Antibody Fv variants against a bacterial plasmid maintenance system killer protein

The Fv covered a largely helical surface of the plasmid maintenance system killer protein. One side of this surface was an acidic helix, and the other was a loop bearing a tyrosine, next to a patch of alanine and leucine side chains. The structures described here were all predicted, and every judgment about binding came from those models rather than from experiment.

Target sequence: MHILYQTNWLKKACMNAAIARRLWGAPCAAKLAQRLDELEAAYVLADIRNLPGPKCHELAGSMSGMLSVHLSGGLRLVFEPADAIPPRKPDGGLDWTKVTAIRLLKVVDYH

Starting Fv: VH: QVQLVQSGAEVKKPGSSVKVSCKASGGDFSFAAIHWVRQAPGQGLEWIGRIFVRSGMTNYNQKFKGRATITADKSTSTAYMELSSLRSEDTAVYYCARGDSEVHSPLLYWGQGTLVTVSS VL: QIQLTQSPSSLSASVGDRVTITCSASSSSNPIYWYQQKPGKAPKAWIYYTSNLVSGVPSRFSGSGSGTDYTLTISSLQPEDFATYYCQQQNPDSATFGGGTKVEIK

In silico complex, binder last:
Amino acid sequence: MHILYQTNWLKKACMNAAIARRLWGAPCAAKLAQRLDELEAAYVLADIRNLPGPKCHELAGSMSGMLSVHLSGGLRLVFEPADAIPPRKPDGGLDWTKVTAIRLLKVVDYH
Amino acid sequence: QVQLVQSGAEVKKPGSSVKVSCKASGGDFSFAAIHWVRQAPGQGLEWIGRIFVRSGMTNYNQKFKGRATITADKSTSTAYMELSSLRSEDTAVYYCARGDSEVHSPLLYWGQGTLVTVSS
Amino acid sequence: QIQLTQSPSSLSASVGDRVTITCSASSSSNPIYWYQQKPGKAPKAWIYYTSNLVSGVPSRFSGSGSGTDYTLTISSLQPEDFATYYCQQQNPDSATFGGGTKVEIK
């Protein structure tokens, strides 16, 4: 998929392993690099659902409309579809087969 | 501008291992995915696997999982493919290949190939 | 794992003929790539994203398809087109090749 970054800071942190290690620790930085390769290799978001490691799912509440993938421990990478109007199935749910671009938002700790 | 240069031909006995090298020049090696593809005499192309150099993540054709090991060394811009427990049917030309910097690029750049002959 | 079935495995044709080669993926509808290979040489990228010609590929070549079924077509076969053609599908966990189609001179 095409990967956009919400901020230049986030892009630098994702692209530089030393920066990522300093911010989030070595295990998380290694997983982040792997998640970026997986997300880039996918054609559509649906391709990620079949991978067991990412545990990709849609978020609720204040982060409704966003998704996350697992990094390390409680850390997750949060992102959104890059379309202004996210593609929908007839039932109103997000159509993962039509998401071809995503915007990375932040790394969060669910602790 | 991207060039891939492979190690020379090898003759191996059944049950041994082989490690083929692929040295890259030009382009950004750290953001490359390096593929390994083999071709037995008179046969089609067979994908062995790939490595994403940035993360070290690998994917393998299930036929080779457990026998093939793909690695990369960023400091030397070199990828490696090791195949263990060799059999006569592993006799083939082994290629490394990569695309350009675009994520879903076709395999635009191929090494010259390395002939591995497995015979007793 | 994704399997790609090419048909036919070989064909004989004359210069000027229209040639069609098919590739069927077992489950994935992701784009198909095509490669040309001549004897003793490494493969060359030929078509990407199902229908886009790689730079330098002659316009007599075209690619099409959707779902699981894809074709490579040569509108008027030339002497330099006698080769083996492979389809490939790149997925997040694999980059499988089809079995190849050998195009021979009749």
């Amino acid at each position: 998929m095409h990967i956009l970054y919400q901020t230049n800071w986030l892009k630098k942190a994702c692209m530089n392993a030393a920066i990522a290690r300093r911010l989030w620790g070595a295990p998380c930085a290694a997983k982040l690099a792997q998640r970026l390769d997986e997300l880039e290799a996918a054609y559509v978001l649906a391709d990620i659902r079949n991978l067991p490691g990412p545990k990709c799912h849609e978020l609720a509440g204040s982060m409704s409309g966003m998704l996350s993938v697992h990094l390390s421990g409680g850390l997750r990478l949060v992102f959104e579809p890059a379309d202004a109007i996210p593609p929908r199935k007839p039932d109103g749910g997000l159509d993962w087969t039509k998401v071809t671009a995503i915007r990375l938002l932040k790394v969060v700790d669910y602790h | 501008q991207v060039q891939l240069v492979q190690s020379g031909a090898e003759v191996k006995k059944p049950g041994s291992s082989v490690k083929v090298s692929c040295k890259a020049s030009g382009g950004d090696f750290s953001f490359a995915a390096i593929h390994w593809v083999r071709q037995a005499p008179g046969q089609g192309l067979e994908w062995i696997g790939r490595i994403f150099v940035r993360s070290g993540m690998t994917n393998y054709n299930q036929k080779f999982k457990g026998r093939a090991t793909i690695t990369a060394d960023k400091s030397t811009s070199t990828a490696y493919m090791e195949l263990s427990s060799l059999r006569s049917e592993d006799t083939a030309v082994y290629y490394c290949a990569r695309g350009d910097s675009e994520v879903h690029s076709p395999l635009l750049y191929w090494g010259q190939g390395t002939l591995v002959t497995v015979s007793s | 794992q994704i399997q790609l079935t090419q048909s036919p495995s070989s064909l004989s044709a004359s210069v000027g003929d229209r040639v069609t080669i098919t590739c069927s993926a077992s489950s994935s509808s992701n784009p198909i790539y095509w490669y040309q290979q001549k004897p003793g040489k490494a493969p060359k990228a030929w078509i990407y994203y199902t229908s886009n010609l790689v730079s330098g590929v002659p316009s007599r070549f075209s690619g099409s398809g959707s779902g699981t079924d894809y074709t490579l077509t040569i509108s008027s076969l030339q002497p330099e087109d006698f080769a083996t053609y492979y389809c490939q599908q790149q997925n997040p966990d694999s980059a499988t090749f089809g079995g190849g189609t050998k195009v021979e001179i009749k």

Residues are numbered sequentially along each chain, not by an antibody convention. At the start, CDR-H2 lay along the target helix carrying D37, E38 and E40. CDR-H3, L1 and L2 gathered around target Y43, while CDR-L3 reached target A42 and D47.

1. The first mutant carried heavy-chain F31→L + S55→N. F31 had rested on target M15, while S55 had sat against target A33 and Q34 and hydrogen-bonded to D37 through its backbone and side chain. The mutant came out far behind the starting Fv in the prediction. It had no reliable pose, so the cause was uncertain, though asparagine may have fitted poorly so close to the helix.

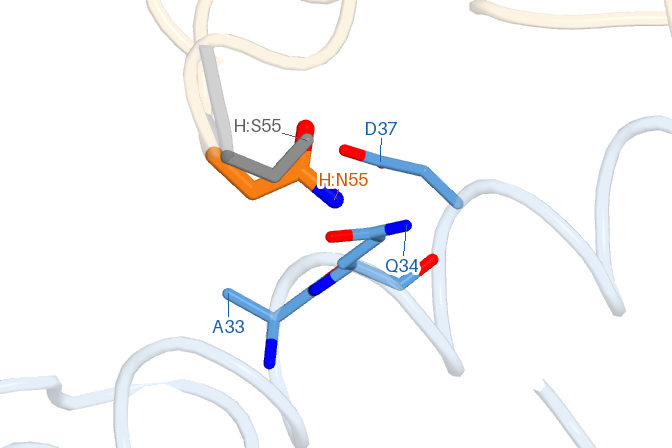
Heavy-chain S55→N overlaid on the starting pose, with the old side chain gray, the new one orange, and target A33, Q34 and D37 blue. In every panel, a dashed line is a polar contact in that particular model; the text goes by what most predictions agree on, which may be fewer bonds.

2. Heavy-chain S55→F + M57→K was combined with light-chain Y33→L. Beside the serine's site on the helix, M57 had lain across target Q34, D37 and E38, and Y33 had hydrogen-bonded to target Y43. Together these substitutions were expected to hurt badly. The Fv could not be placed with confidence. Crowding by the new phenyl ring was one possible cause, inseparable from the other changes.

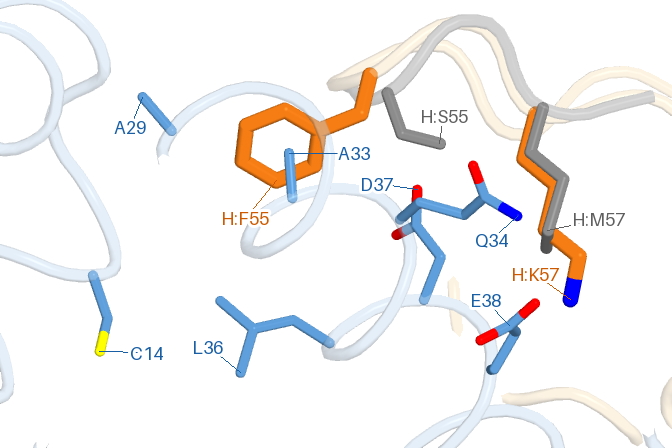
Heavy-chain S55→F + M57→K overlaid on the starting pose, near target A33, Q34, D37 and E38.

3. Heavy-chain S55→Y + H104→N replaced the same serine and a CDR-H3 histidine, which had touched target A41 and Y43 and hydrogen-bonded to the backbone of E40 and A41. The prediction put this pair far behind the start. No dependable complex emerged, but tyrosine would be unlikely to reproduce serine's close approach to target D37.

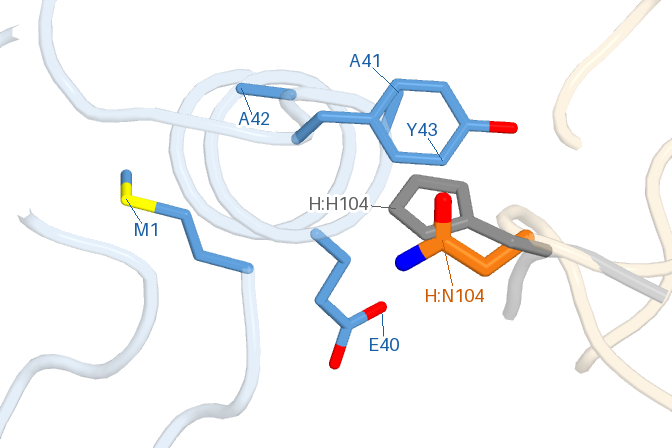
Heavy-chain H104→N overlaid on the starting pose, beside target E40, A41, A42 and Y43.

4. Light-chain P92→D altered a CDR-L3 proline that had leaned on target A42 and D47. This substitution alone was expected to hurt severely. Its pose was uncertain, and a likely explanation was that a carboxylate suited neither the nonpolar patch nor the nearby acid of target D47.

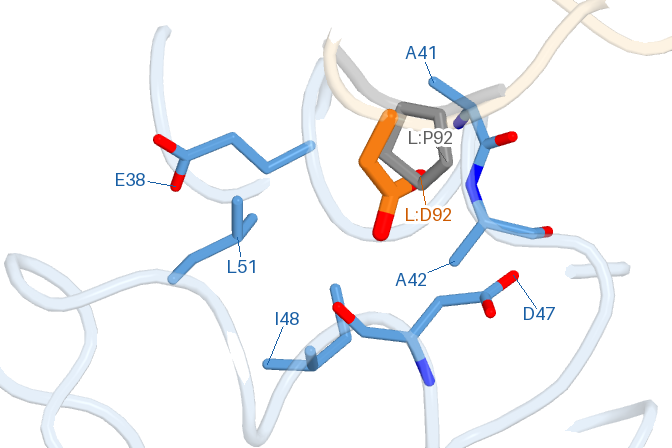
Light-chain P92→D overlaid on the starting pose, among target E38, A42, D47 and L51.

5. Next came heavy-chain R54→T + light-chain Q90→L. The arginine had formed salt bridges with target D37 and E40, whereas the glutamine had only grazed target Y43. The mutant fell far behind in the prediction, with no trustworthy pose. Lost charge pairing seemed the likelier cause, although neither substitution was tested alone.

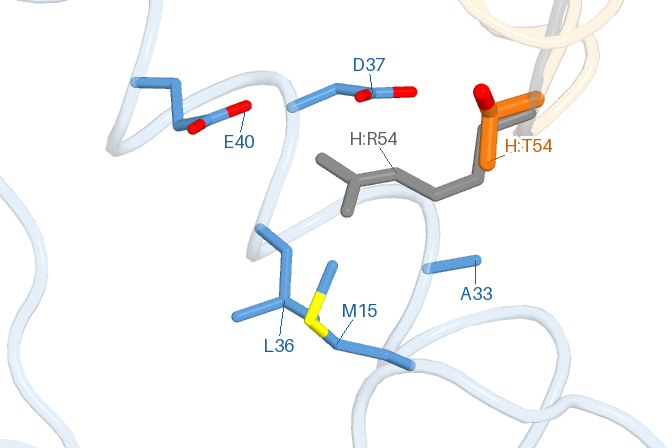
Heavy-chain R54→T with target A33, L36, D37 and E40.

6. Heavy-chain F52→L + M57→Q changed the ring lying on target D37 and A41 and the methionine spanning target Q34, D37 and E38. A large loss of binding was predicted. The model settled on no clear arrangement. A smaller residue and a more polar one may simply have covered the helix less well.

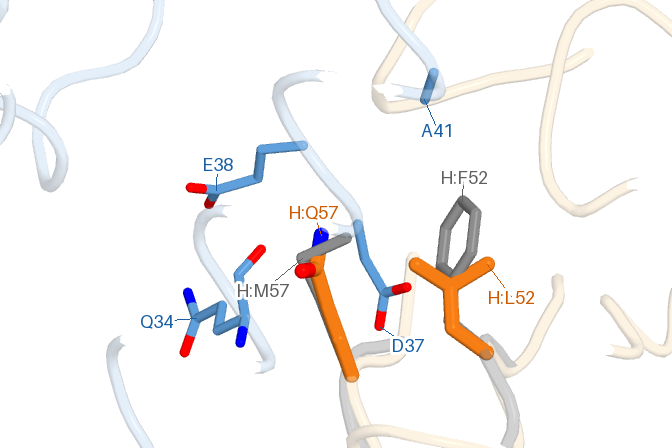
Heavy-chain F52→L + M57→Q overlaid on the starting pose, against target Q34, D37, E38 and A41.

7. Light-chain D93→R reversed the charge of a CDR-L3 residue that had made no consistent contact with the target. It came out ahead in the prediction and became the current lead. R93 touched target L51. Elsewhere, heavy-chain R54 gained contact with target L36, heavy-chain H104 with A42, and light-chain P92 with A41, while light-chain Y33 lost its hydrogen bond to Y43. Removing a negative charge near an acidic surface may have mattered more than the arginine itself.

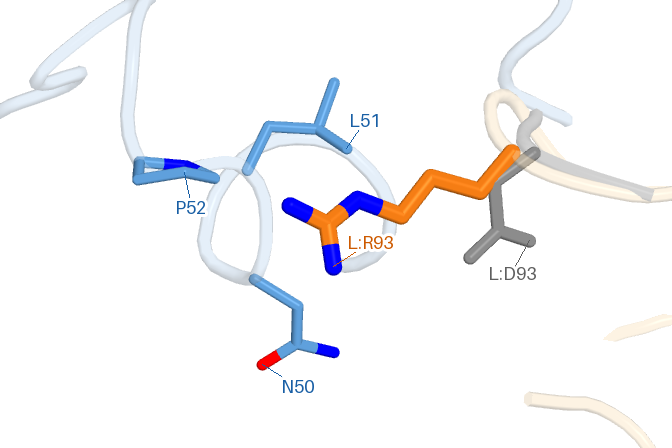
Light-chain D93→R beside target N50, L51 and P52.

8. Heavy-chain H104→K + light-chain P92→I was made on that lead. There the histidine had contacted target A41, A42 and Y43 and hydrogen-bonded to their backbone, and the proline had touched target A41, A42, D47 and L51. The pair was expected to help, and both substitutions were carried forward. K104 made no lasting contact, whereas I92 kept the proline's partners and added target E38. Fuller packing by isoleucine was a plausible but unproven reason, and the histidine's hydrogen bonds appeared dispensable in this setting.

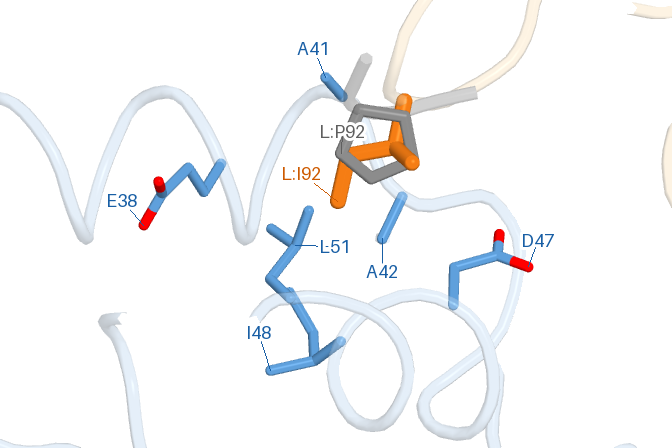
Light-chain P92→I among target E38, A41, A42, D47, I48 and L51.

9. Heavy-chain S55→N was joined to light-chain N30→D + I92→F. The serine had still been bonded to target D37, N30 had touched target Y43, and I92 had covered the patch around target A42 and L51. In the prediction this mutant landed far behind the current lead and lacked a reliable pose. Disturbed hydrogen bonds, an added acid or an oversized ring could each have contributed.

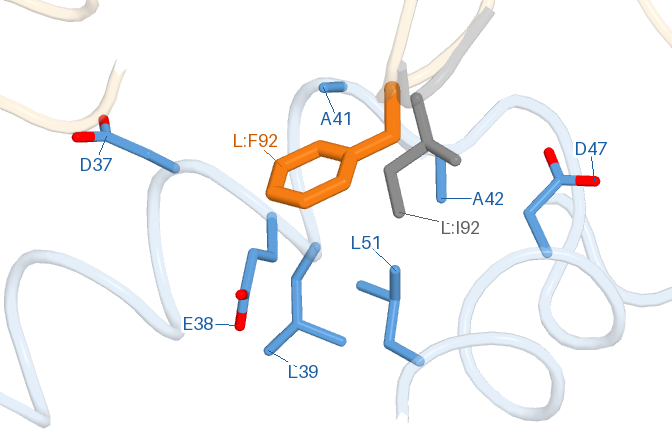
Light-chain I92→F overlaid on the lead's pose, near target E38, A41, A42, D47 and L51.

10. Heavy-chain P106→D accompanied light-chain S29→L + R93→Q. P106 had no regular target partner, S29 had brushed target Y43, and R93 by now only skimmed target N50, L51 and P52. This combination came out ahead in the prediction and took over as the current lead. Q93 settled against target L51, while D106 and L29 made no stable contact. Light-chain I92 also reached target I48, and heavy-chain M57 lost contact with D37. CDR-L3 may have seated better, but the contacts did not establish which substitution was responsible.

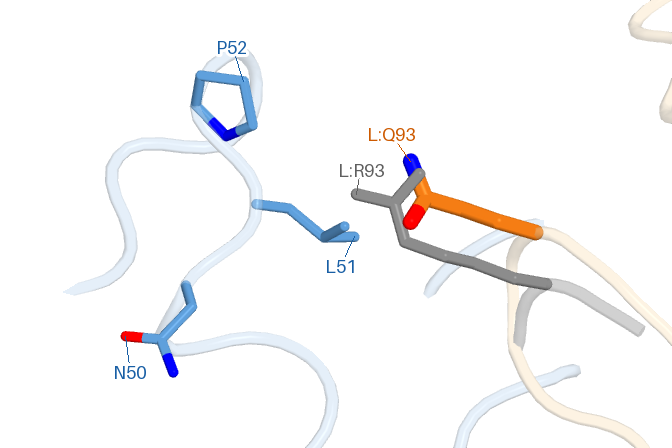
Light-chain R93→Q beside target N50, L51 and P52.

11. Light-chain P31→W replaced a CDR-L1 proline that had lain against target Y43. The change was expected to hurt greatly. Tryptophan still touched Y43, so the contacts alone did not explain the result. Its bulk may have been hard to accommodate, or may have distorted the loop.

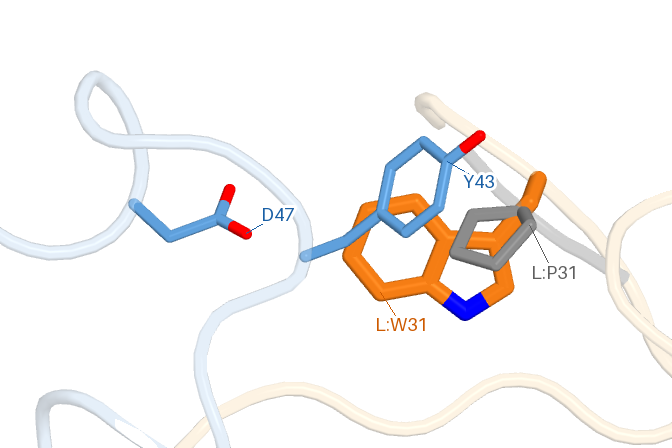
Light-chain P31→W with target Y43 and D47.

12. Light-chain P31→I + I92→W changed that same proline and the isoleucine covering target E38, A41, A42, D47, I48 and L51. The prediction left this mutant far behind the lead. I31 remained on Y43. W92 touched target D47 and L51 and hydrogen-bonded to the D47 backbone, but gave up the rest of the patch, and light-chain Q93 came off L51. This suggested that the indole was too large, though I31 could also have contributed.

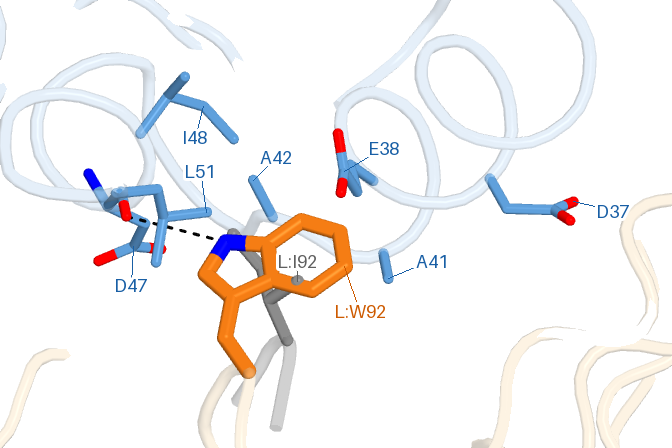
Light-chain I92→W among target E38, A41, A42, D47, I48 and L51.

13. Light-chain P31→V again replaced the proline next to target Y43. It came out about level in the prediction, and the lead kept its proline. Valine preserved the contact, which suggested that a compact nonpolar side chain was enough and that the proline ring was not essential.

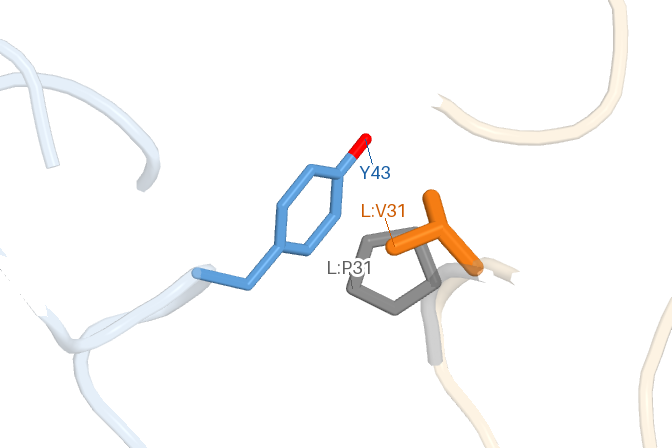
Light-chain P31→V against target Y43.

14. Light-chain I92→R put a long, charged side chain where isoleucine had spanned the patch from target E38 to L51. Predicted binding suffered heavily. R92 retained only L51, light-chain N30 left target Y43, and light-chain Q93 left L51, while light-chain L29 picked up target T97. Despite the surrounding acids, this site seemed to need nonpolar packing more than a complementary charge.

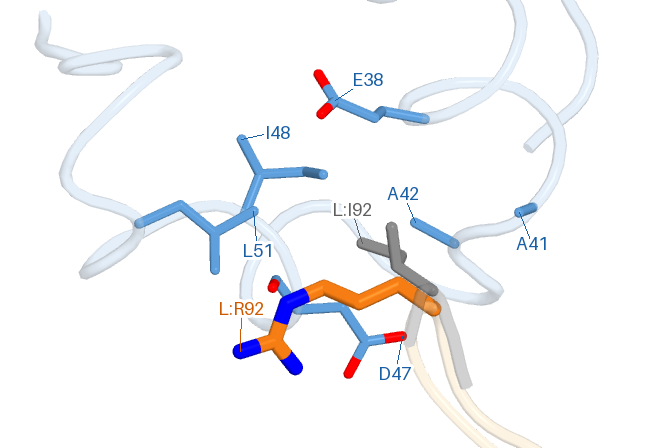
Light-chain I92→R with target E38, A41, A42, D47, I48 and L51.

15. Light-chain Y49→V shortened a CDR-L2 residue that had flanked target Y43. It was expected to make little difference and was not carried forward. Valine still reached Y43, although light-chain N30 no longer did, so an aromatic ring appeared unnecessary here.

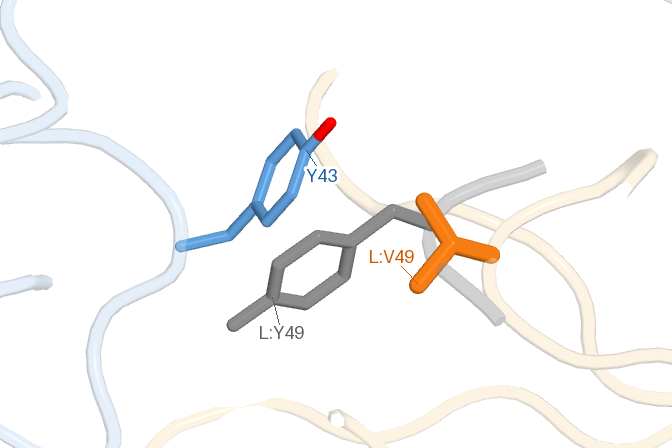
Light-chain Y49→V beside target Y43.

16. Heavy-chain S55→R + light-chain P31→G replaced the serine bonded to target D37 and the proline on target Y43. The mutant came out far behind the current lead in the prediction, and no convincing pose was found. Arginine may have crowded the helix, while glycine may have loosened CDR-L1 and removed its packing surface.

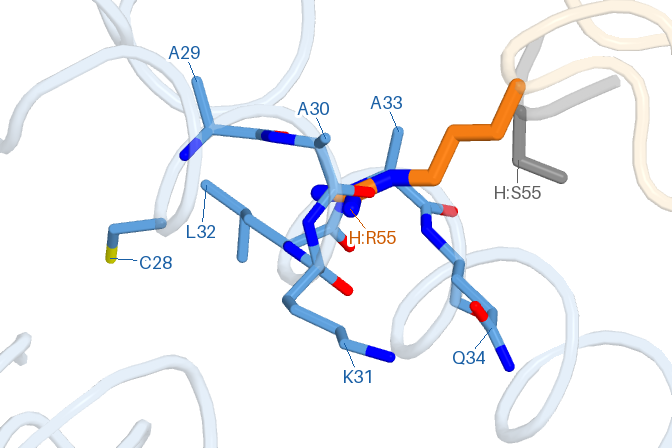
Heavy-chain S55→R overlaid on the lead's pose, near target A29, A30, A33 and Q34.

The best design overall was mutant 10, which came out far ahead of the starting Fv in the prediction and had a confidently modelled interface. Relative to the start, it carried heavy-chain H104→K + P106→D and light-chain S29→L + P92→I + D93→Q.

Final Fv: VH: QVQLVQSGAEVKKPGSSVKVSCKASGGDFSFAAIHWVRQAPGQGLEWIGRIFVRSGMTNYNQKFKGRATITADKSTSTAYMELSSLRSEDTAVYYCARGDSEVKSDLLYWGQGTLVTVSS VL: QIQLTQSPSSLSASVGDRVTITCSASSSLNPIYWYQQKPGKAPKAWIYYTSNLVSGVPSRFSGSGSGTDYTLTISSLQPEDFATYYCQQQNIQSATFGGGTKVEIK

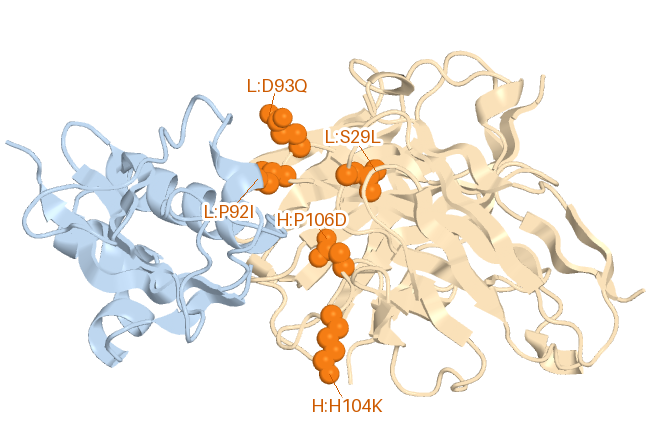
The whole final complex, with the target pale blue, the Fv pale orange, and side chains that differ from the start shown as orange spheres.

The predictions favored a binder that held the acidic helix with CDR-H2. Heavy-chain R54 paired with target D37 and E40, the small S55 hydrogen-bonded to D37, and F52 and M57 covered the helix, with F31 of CDR-H1 nearby on target M15. Every mutant that altered these residues fell far behind, although each carried more than one substitution, so their individual importance remained an inference.

On the light chain, the predictions favored a medium-sized aliphatic residue at 92, with isoleucine covering the patch around target A41, A42, I48 and L51, and a non-acidic residue such as glutamine or arginine at 93. Against target Y43, light-chain position 31 accepted proline or valine, and position 49 accepted tyrosine or valine. The clearest things to avoid were a charge of either sign at light-chain 92 and tryptophan at light-chain 31. With less certainty, the models also argued against aromatic rings at light-chain 92 and side chains larger than serine at heavy-chain 55.